User: The target is a TrbG/VirB9 family P-type conjugative transfer protein from Xylella fastidiosa.

Target sequence: DYVVSGSARWKPVRVYNDGRKTIIEMPSKMQQSEAPALLVVHKDASLFKDDETQMVNYRVQDARYIVDTIFDKAILVSGVGSSQQKVTITRGN

Starting nanobody, numbered sequentially: EVQLVESGGGLVQPGGSLRLSCAASGYTSSINVMGWYRQAPGKGREFVAAIWSTGVIVYADSVKGRFTISRDNSKNTVYLQMNSLRAEDTAVYYCAATLIDRPGGPYWGQGTQVTVSS

Predicted complex (target, then binder):
């Protein structure tokens, strides 16, 4: 169960995992110029540490981002400077 | 498959500047993102900045406005211009990279020491 927040036109239409990998399905009409970058945010179970942002391996096939890990939170970022758009993916239960 | 070599670290006074470089070699045609992490003694490795092959740039909040990341694709090299340095920036700085459409990595360099002496 994933919640996708943000207003970008390229916002993912579906997010799910298979127990090993996470699949992020993008709108089929998303243009290459809109394709966002992915960062994973790990939530530390320790009360004494902040969340960590990490670069992770992923690949893109047919408007799907295939991420080689299961994450609690990820950020998709497109554009540069003040025109950057962000979408956040958060895993529920 | 990809080797990363950092350079440009050193000793600098507070308020000073340094420019770090990270050159990639080996199987470099597929590099998706290059970036920088840092690790102070006794602390965990902390994200600093990253630049994707698409031109997207992300900075950690603690360095925004002071650090600038850039990339020279013809040399497979990423740079980190560090201005207005503070004692809290003292750390070993590591270059990291991931590949497009391929598992493996992230790849890490050996690190370069940055010391901001008060």
């Amino acid at each position: 169960d994933y919640v996708v927040s943000g207003s970008a036109r390229w916002k993912p239409v579906r997010v799910y995992n298979d127990g090993r990998k996470t699949i992020i399905e993008m709108p089929s009409k998303m243009q290459q110029s809109e394709a966002p970058a992915l960062l994973v945010v790990h939530k530390d179970a320790s009360l004494f540490k902040d969340d960590e942002t990490q670069m992770v391996n992923y690949r893109v096939q047919d408007a799907r981002y295939i991420v080689d890990t299961i994450f609690d939170k990820a950020i998709l970022v497109s554009g540069v400077g003040s025109s950057q758009q962000k979408v956040t993916i958060t895993r529920g239960n | 498959e990809v080797q990363l070599v950092e350079s440009g670290g050193g000793l600098v006074q507070p308020g000073g500047s340094l420019r770090l470089s990270c050159a990639a070699s080996g199987y470099t045609s597929s590099i998706n993102v290059m970036g920088w992490y840092r690790q102070a003694p006794g602390k965990g490795r902390e994200f600093v900045a990253a630049i994707w092959s698409t031109g997207v740039i992300v900075y950690a909040d603690s360095v925004k406005g002071r650090f600038t990341i850039s990339r020279d694709n013809s040399k497979n090299t990423v740079y980190l211009q560090m201005n207005s340095l503070r004692a809290e920036d003292t750390a070993v700085y590591y270059c990291a990279a991931t590949l497009i459409d391929r598992p493996g990595g992230p790849y890490w360099g050996q690190g370069t020491q940055v010391t901001v002496s008060s």

Model: All structures here are predictions, and effects on binding are inferred from their interface scores rather than measured.

User: What happens with serine in place of the binder's Asn32, in CDR1, and alanine in place of Gly104, in CDR3?

Model: The starting nanobody has no reliable placement on the target, so neither residue has known contacts. The pair is predicted to be deleterious. The placement stays uncertain, leaving no structural explanation.

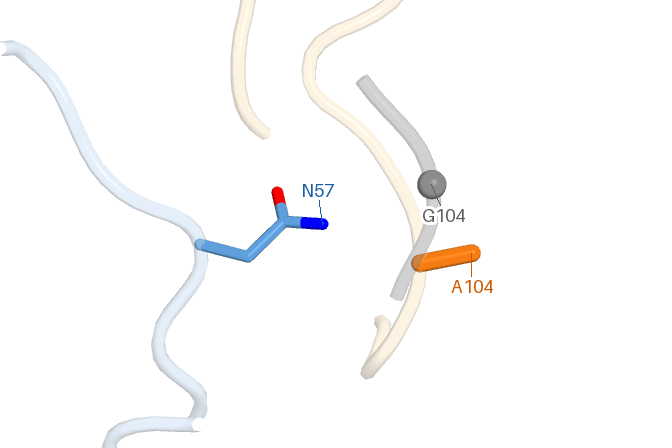
Alanine in place of Gly104 near target Asn57, with the old side chain gray, the new one orange and target residues blue. Only one of the repeated predictions is pictured each time, with dashes for its possible hydrogen bonds; the text counts only contacts that most of the models share.

User: And asparagine in place of Gly104, by itself?

Model: The predicted effect is about neutral. The complex is still unresolved, so the starting sequence remains the best design so far.

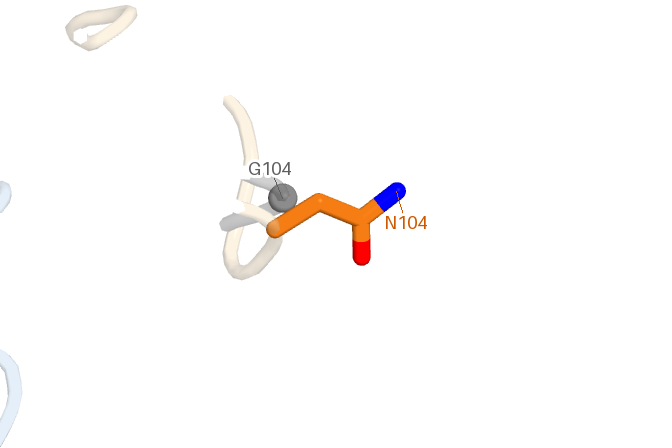
Asparagine in place of Gly104, with no target residue close enough to draw.

User: What about valine in place of Ala97 and glycine in place of Asp101, both in CDR3?

Model: Neither original residue has an established partner. Predicted affinity hardly changes. Val97 grazes the target's Met55, and Gly101 its Tyr58 and Arg59, apparently too lightly to matter. Neither mutation is kept.

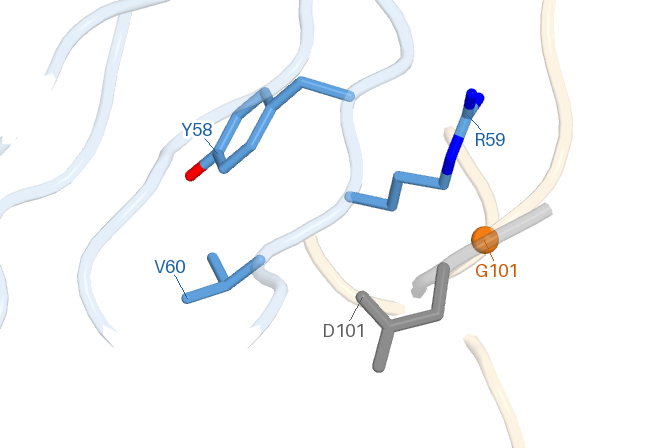
Glycine in place of Asp101, with target Tyr58, Arg59 and Val60.

User: Suppose that loop takes leucine in place of Ala97 and histidine in place of Gly105?

Model: Their starting contacts are unknown too. This design is inferior by the score. Both mutations add bulk, but without a credible complex neither can be singled out.

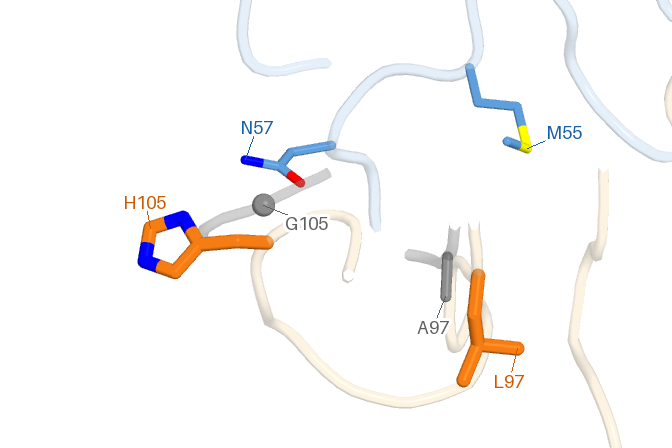
Leucine in place of Ala97 and histidine in place of Gly105, with target Met55 and Asn57.

User: How about leucine in place of both Trp52, in CDR2, and Gly104?

Model: Again there are no dependable contacts to start from. Predicted affinity decreases. Losing a broad aromatic surface or a flexible glycine could be responsible, but the docking remains too uncertain to tell.

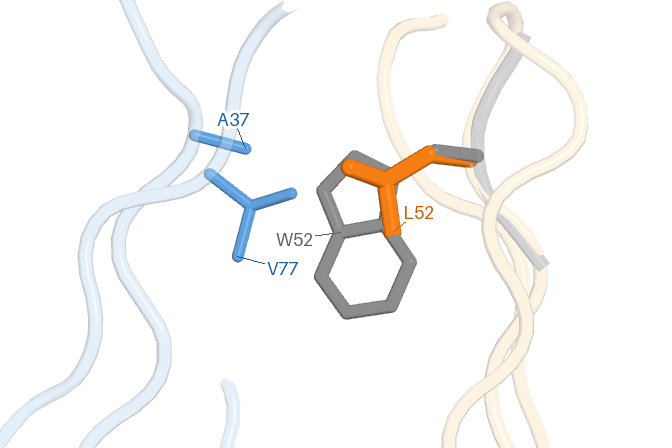
Leucine in place of Trp52, with target Ala37 and Val77.

User: What does alanine in place of Leu99, in CDR3, do?

Model: Leu99 has no assigned partner, and the predicted effect of shortening it is negative. No defined interface emerges to show why.

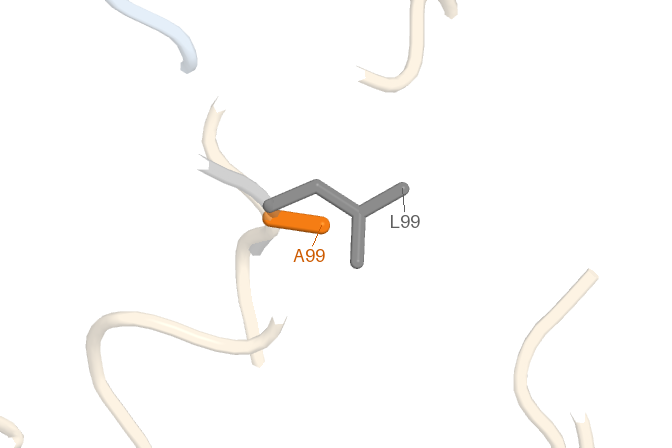
Alanine in place of Leu99, with no target residue within drawing range.

User: And isoleucine in place of Gly35, in CDR1?

Model: What this glycine touches is likewise unknown. The mutation is predicted to be deleterious. The nanobody still has no clear position, though a branched side chain may be hard to fit where there was none.

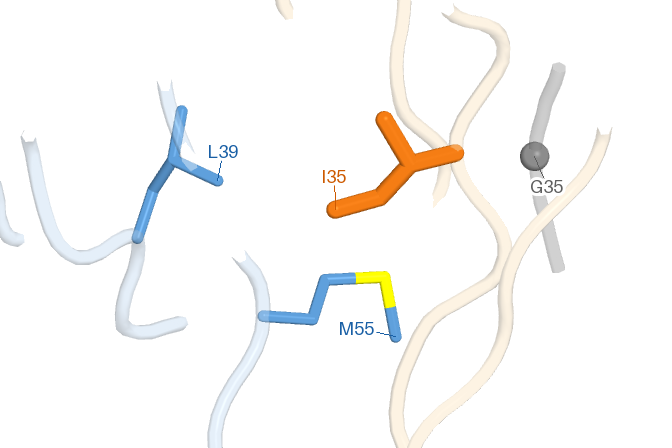
Isoleucine in place of Gly35, with target Leu39 and Met55.

User: What about serine in place of Gly105?

Model: Against the starting design, with its undefined contacts, this is predicted to be neutral. Ser105 only brushes the target's Asn57, and the mutation is not kept.

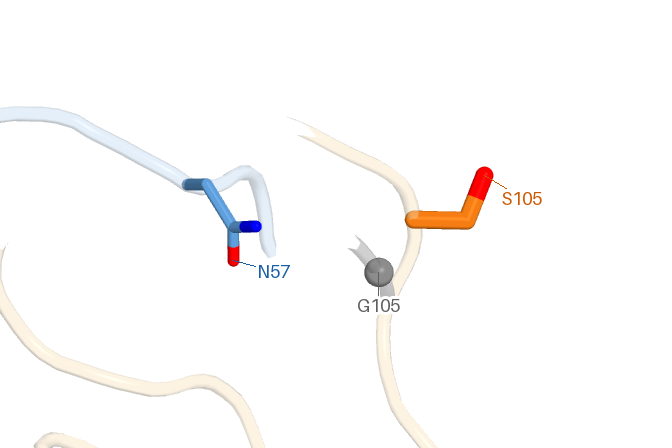
Serine in place of Gly105, with target Asn57.

User: How does isoleucine in place of Val56, in CDR2, fare?

Model: Val56 has no known partner. Predicted affinity increases, making this the best design so far. The nanobody now has a defined placement, with Ile56 resting against the target's Pro36, Ala37 and Val77. The extra carbon probably helps it reach and cover this hydrophobic patch.

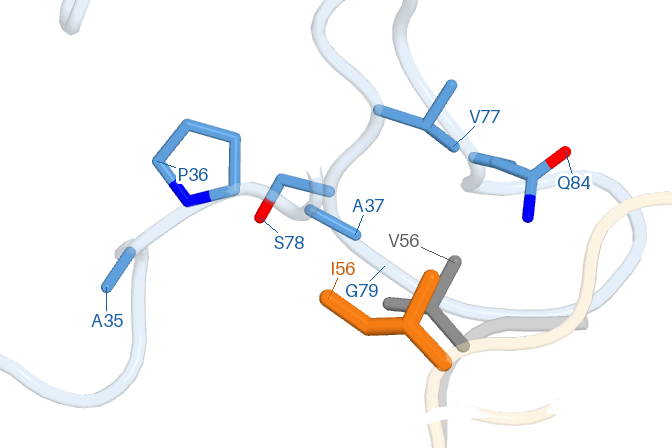
Isoleucine in place of Val56, with target residues including Pro36, Ala37 and Val77.

User: With Ile56 carried forward, what about leucine in place of Gly105?

Model: Gly105 now lightly touches the target's Asn57. The predicted effect is strongly negative, and the reliable placement is lost. The docked loop may lack room for leucine, or need a backbone shape that favors glycine.

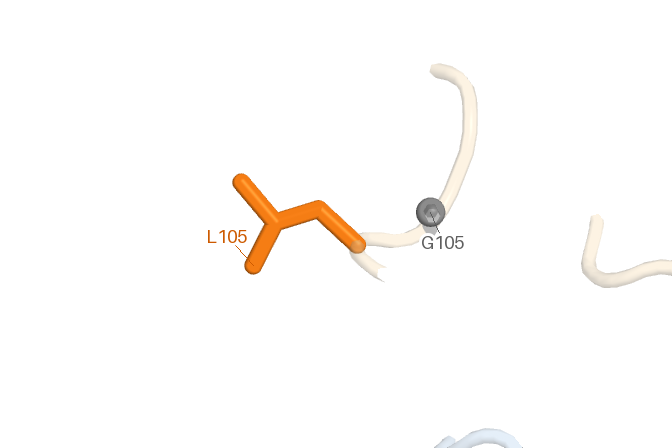
Leucine in place of Gly105, with no target residue near enough to draw.

User: What if CDR3 has serine in place of Ile100 and methionine in place of Pro106?

Model: Ile100 makes no consistent contact, and Pro106 just reaches the target's Met55. The pair is far superior by the score, and both mutations join the best design so far. Met106 lies against target Met55, while Ser100 skims target Tyr58 and Arg59. The binder's Ala96 and Thr98 also gain contact with target Met55 and Asn57, respectively. A flexible hydrophobic side chain plausibly covers Met55 better than proline's short ring, but the two mutations' contributions cannot be separated.

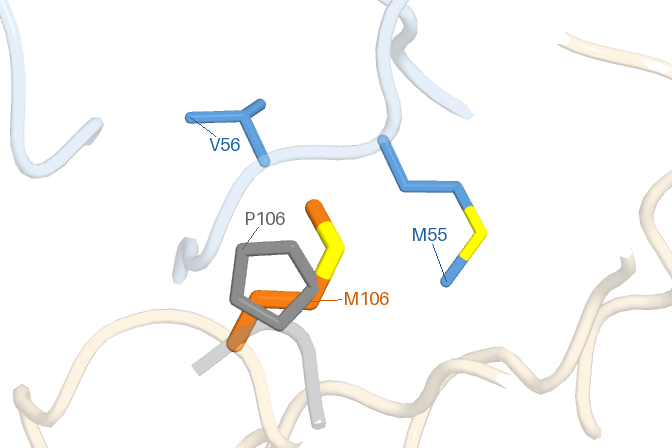
Methionine in place of Pro106, with target Met55 and Val56.

User: From there, how about asparagine in place of Ser100 and aspartate in place of Gly105?

Model: Ser100 sits at the edge of the target's Tyr58 and Arg59, and Gly105 grazes its Asn57. Predicted affinity decreases sharply, and the docking becomes unreliable. Given the leucine result, replacing Gly105 is the likelier cause, though Asn100 may contribute.

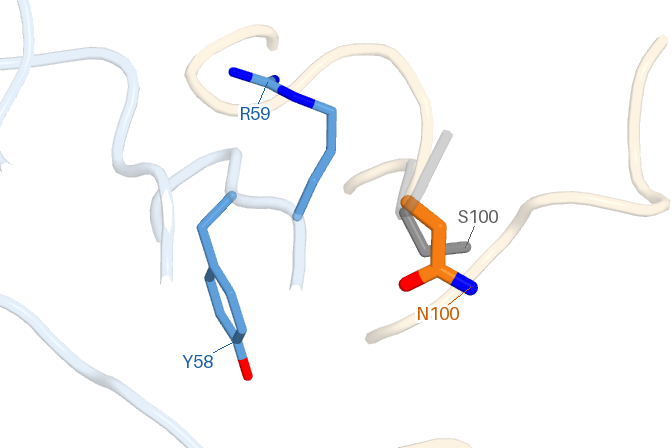
Asparagine in place of Ser100, with target Tyr58 and Arg59.

User: And phenylalanine in place of Trp52?

Model: Trp52 lies on the target's Ala37 and Leu39 and hydrogen-bonds to its Tyr58. The mutation is predicted to be deleterious. Phe52 touches the same residues but cannot make that bond, and the binder's Tyr37 loses contact with target Met55. Tryptophan's larger ring, with its hydrogen-bond donor, may seat the nanobody better.

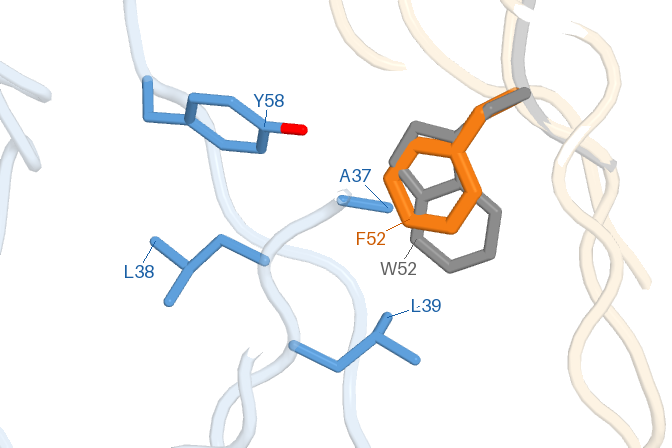
Phenylalanine in place of Trp52, with target Ala37, Leu38, Leu39 and Tyr58.

User: What about valine in place of Ile57, in CDR2, with tyrosine in place of Pro103, in CDR3?

Model: The binder's Ile57 makes a backbone hydrogen bond to target Gln84, and Pro103 leans on target Arg59. This design is inferior by the score. Val57 keeps the backbone bond, but Tyr103 finds no stable partner. The target's Asn57 loses its contact with binder Thr98 and its bond to the backbone of binder Arg102, while binder Tyr37 parts from target Met55. The damage seems to center on CDR3.

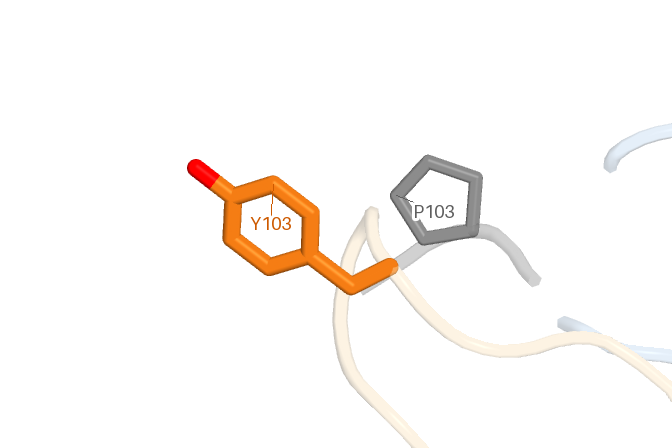
Tyrosine in place of Pro103 in the double mutant, with no target residue close enough to draw.

User: And tyrosine in place of Pro103 alone?

Model: Starting from the same contact with target Arg59, the predicted effect is negative. Tyr103 again has no lasting contact, and the same links to target Asn57 disappear, so this mutation is enough to disrupt them. Proline's rigidity probably holds the loop in shape.

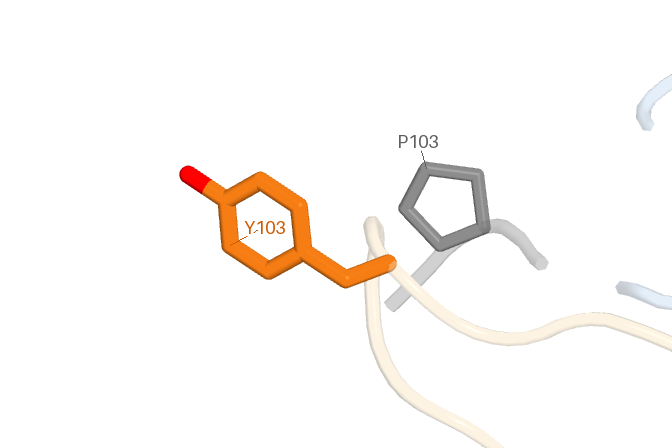
Tyrosine in place of Pro103 as a single mutation, with no target residue drawn.

User: What does serine in place of Gly35 do?

Model: Gly35 makes glancing contact with the target's Met55. Predicted affinity decreases greatly, and no trustworthy complex remains. Since isoleucine also scores poorly here, any side chain may intrude on the space Met55 needs.

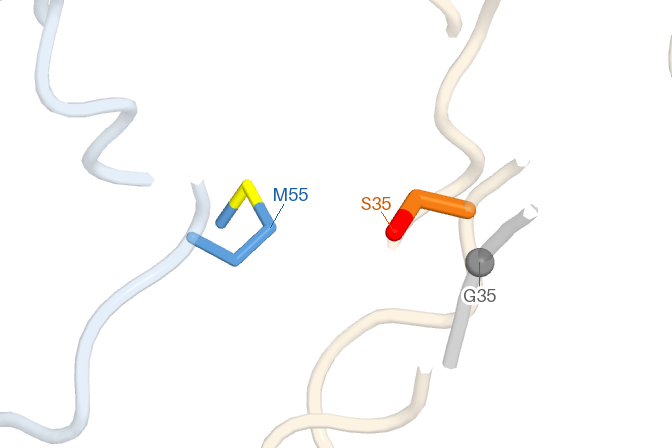
Serine in place of Gly35, with target Met55.

User: How about glycine in place of Val33, also in CDR1?

Model: Val33 presses against the target's Met55. The mutation is predicted to be beneficial and becomes part of the best design so far. Gly33 only brushes Met55, but the framework gains contacts: binder Tyr37 meets target Phe48 and hydrogen-bonds to the backbone of target Thr53, and binder Arg45 bonds backbone to backbone with target Leu47. In exchange, binder Phe47 leaves target Thr53, Ala96 leaves target Met55, and Trp52 loses its bond to target Tyr58, which therefore appears dispensable. Removing the valine may let the target's loop settle against the framework.

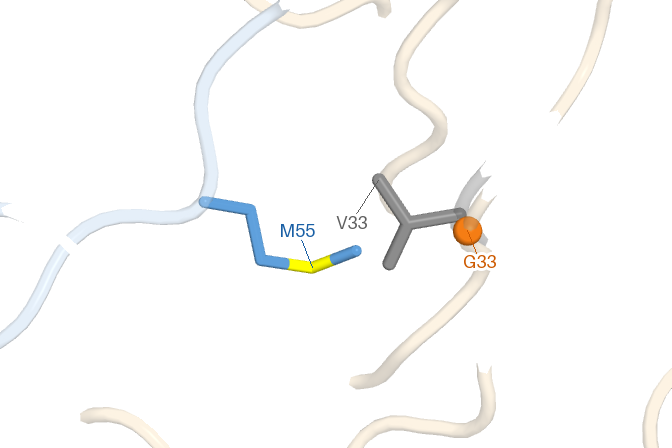
Glycine in place of Val33, with target Met55.

User: In this background, what about serine in place of Gly105?

Model: Gly105 still lies lightly against the target's Asn57. The predicted effect is strongly negative, and the placement is no longer reliable. The same mutation is neutral in the starting design, perhaps because there is no settled interface there to disturb.

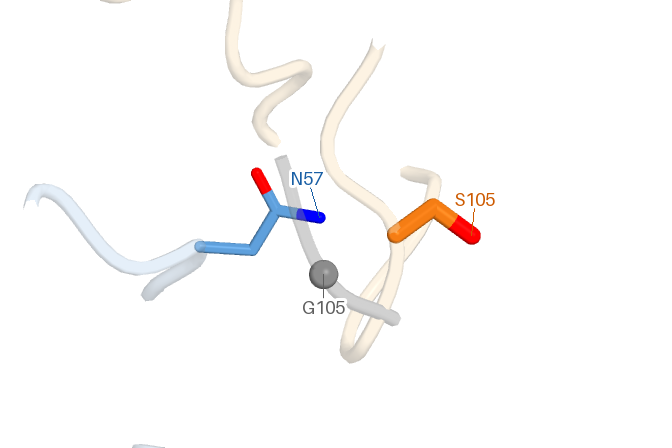
Serine in place of Gly105 in the Gly33 design, with target Asn57.

User: Which design is best overall, and what does this target want from a binder?

Model: The best carries Gly33, Ile56, Ser100 and Met106. It is far superior to the start by the score, and its interface is confidently predicted.

Its sequence is: EVQLVESGGGLVQPGGSLRLSCAASGYTSSINGMGWYRQAPGKGREFVAAIWSTGIIVYADSVKGRFTISRDNSKNTVYLQMNSLRAEDTAVYYCAATLSDRPGGMYWGQGTQVTVSS

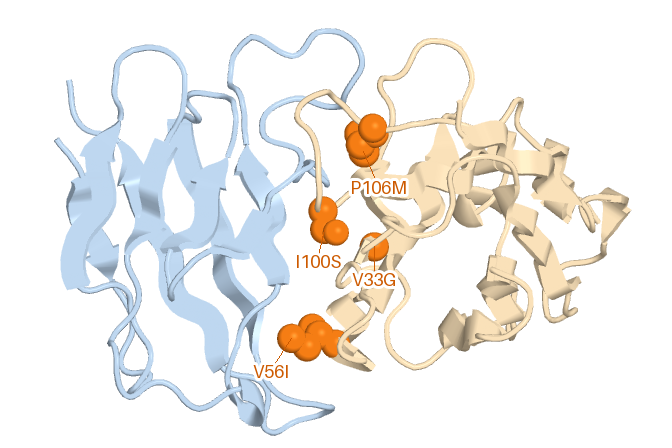
The whole final complex, with the target pale blue, the binder pale orange and side chains that differ from the start as orange spheres.

The predictions favor hydrophobic cover for the target's Leu47, Phe48 and Met55. The binder's Tyr37 and Met106 touch Phe48 and Met55, Trp108 covers Leu47 and Phe48, and Ala50 and Thr98 add to the surface around Met55. Glycines at binder positions 33 and 35 seem to leave that methionine room. In CDR2, the predictions favor a large aromatic, Trp52, on target Ala37 and Leu39, and an aliphatic side chain, Ile56, on target Pro36, Ala37 and Val77.

The modelled polar contacts rely largely on backbone. The target's Asn57 hydrogen-bonds to the main chain of binder Leu99, Arg102 and Gly104. Binder Arg45 pairs with the backbone of target Leu47 and Lys49, and binder Glu46 adds a salt bridge to that lysine. The shape of CDR3 therefore appears to matter, favoring Gly105 and Pro103, which now rests on target Asp68.

The predictions argue against adding a side chain at binder position 35, or at 105 once the loop is docked, and against a smaller ring at 52 or tyrosine at 103.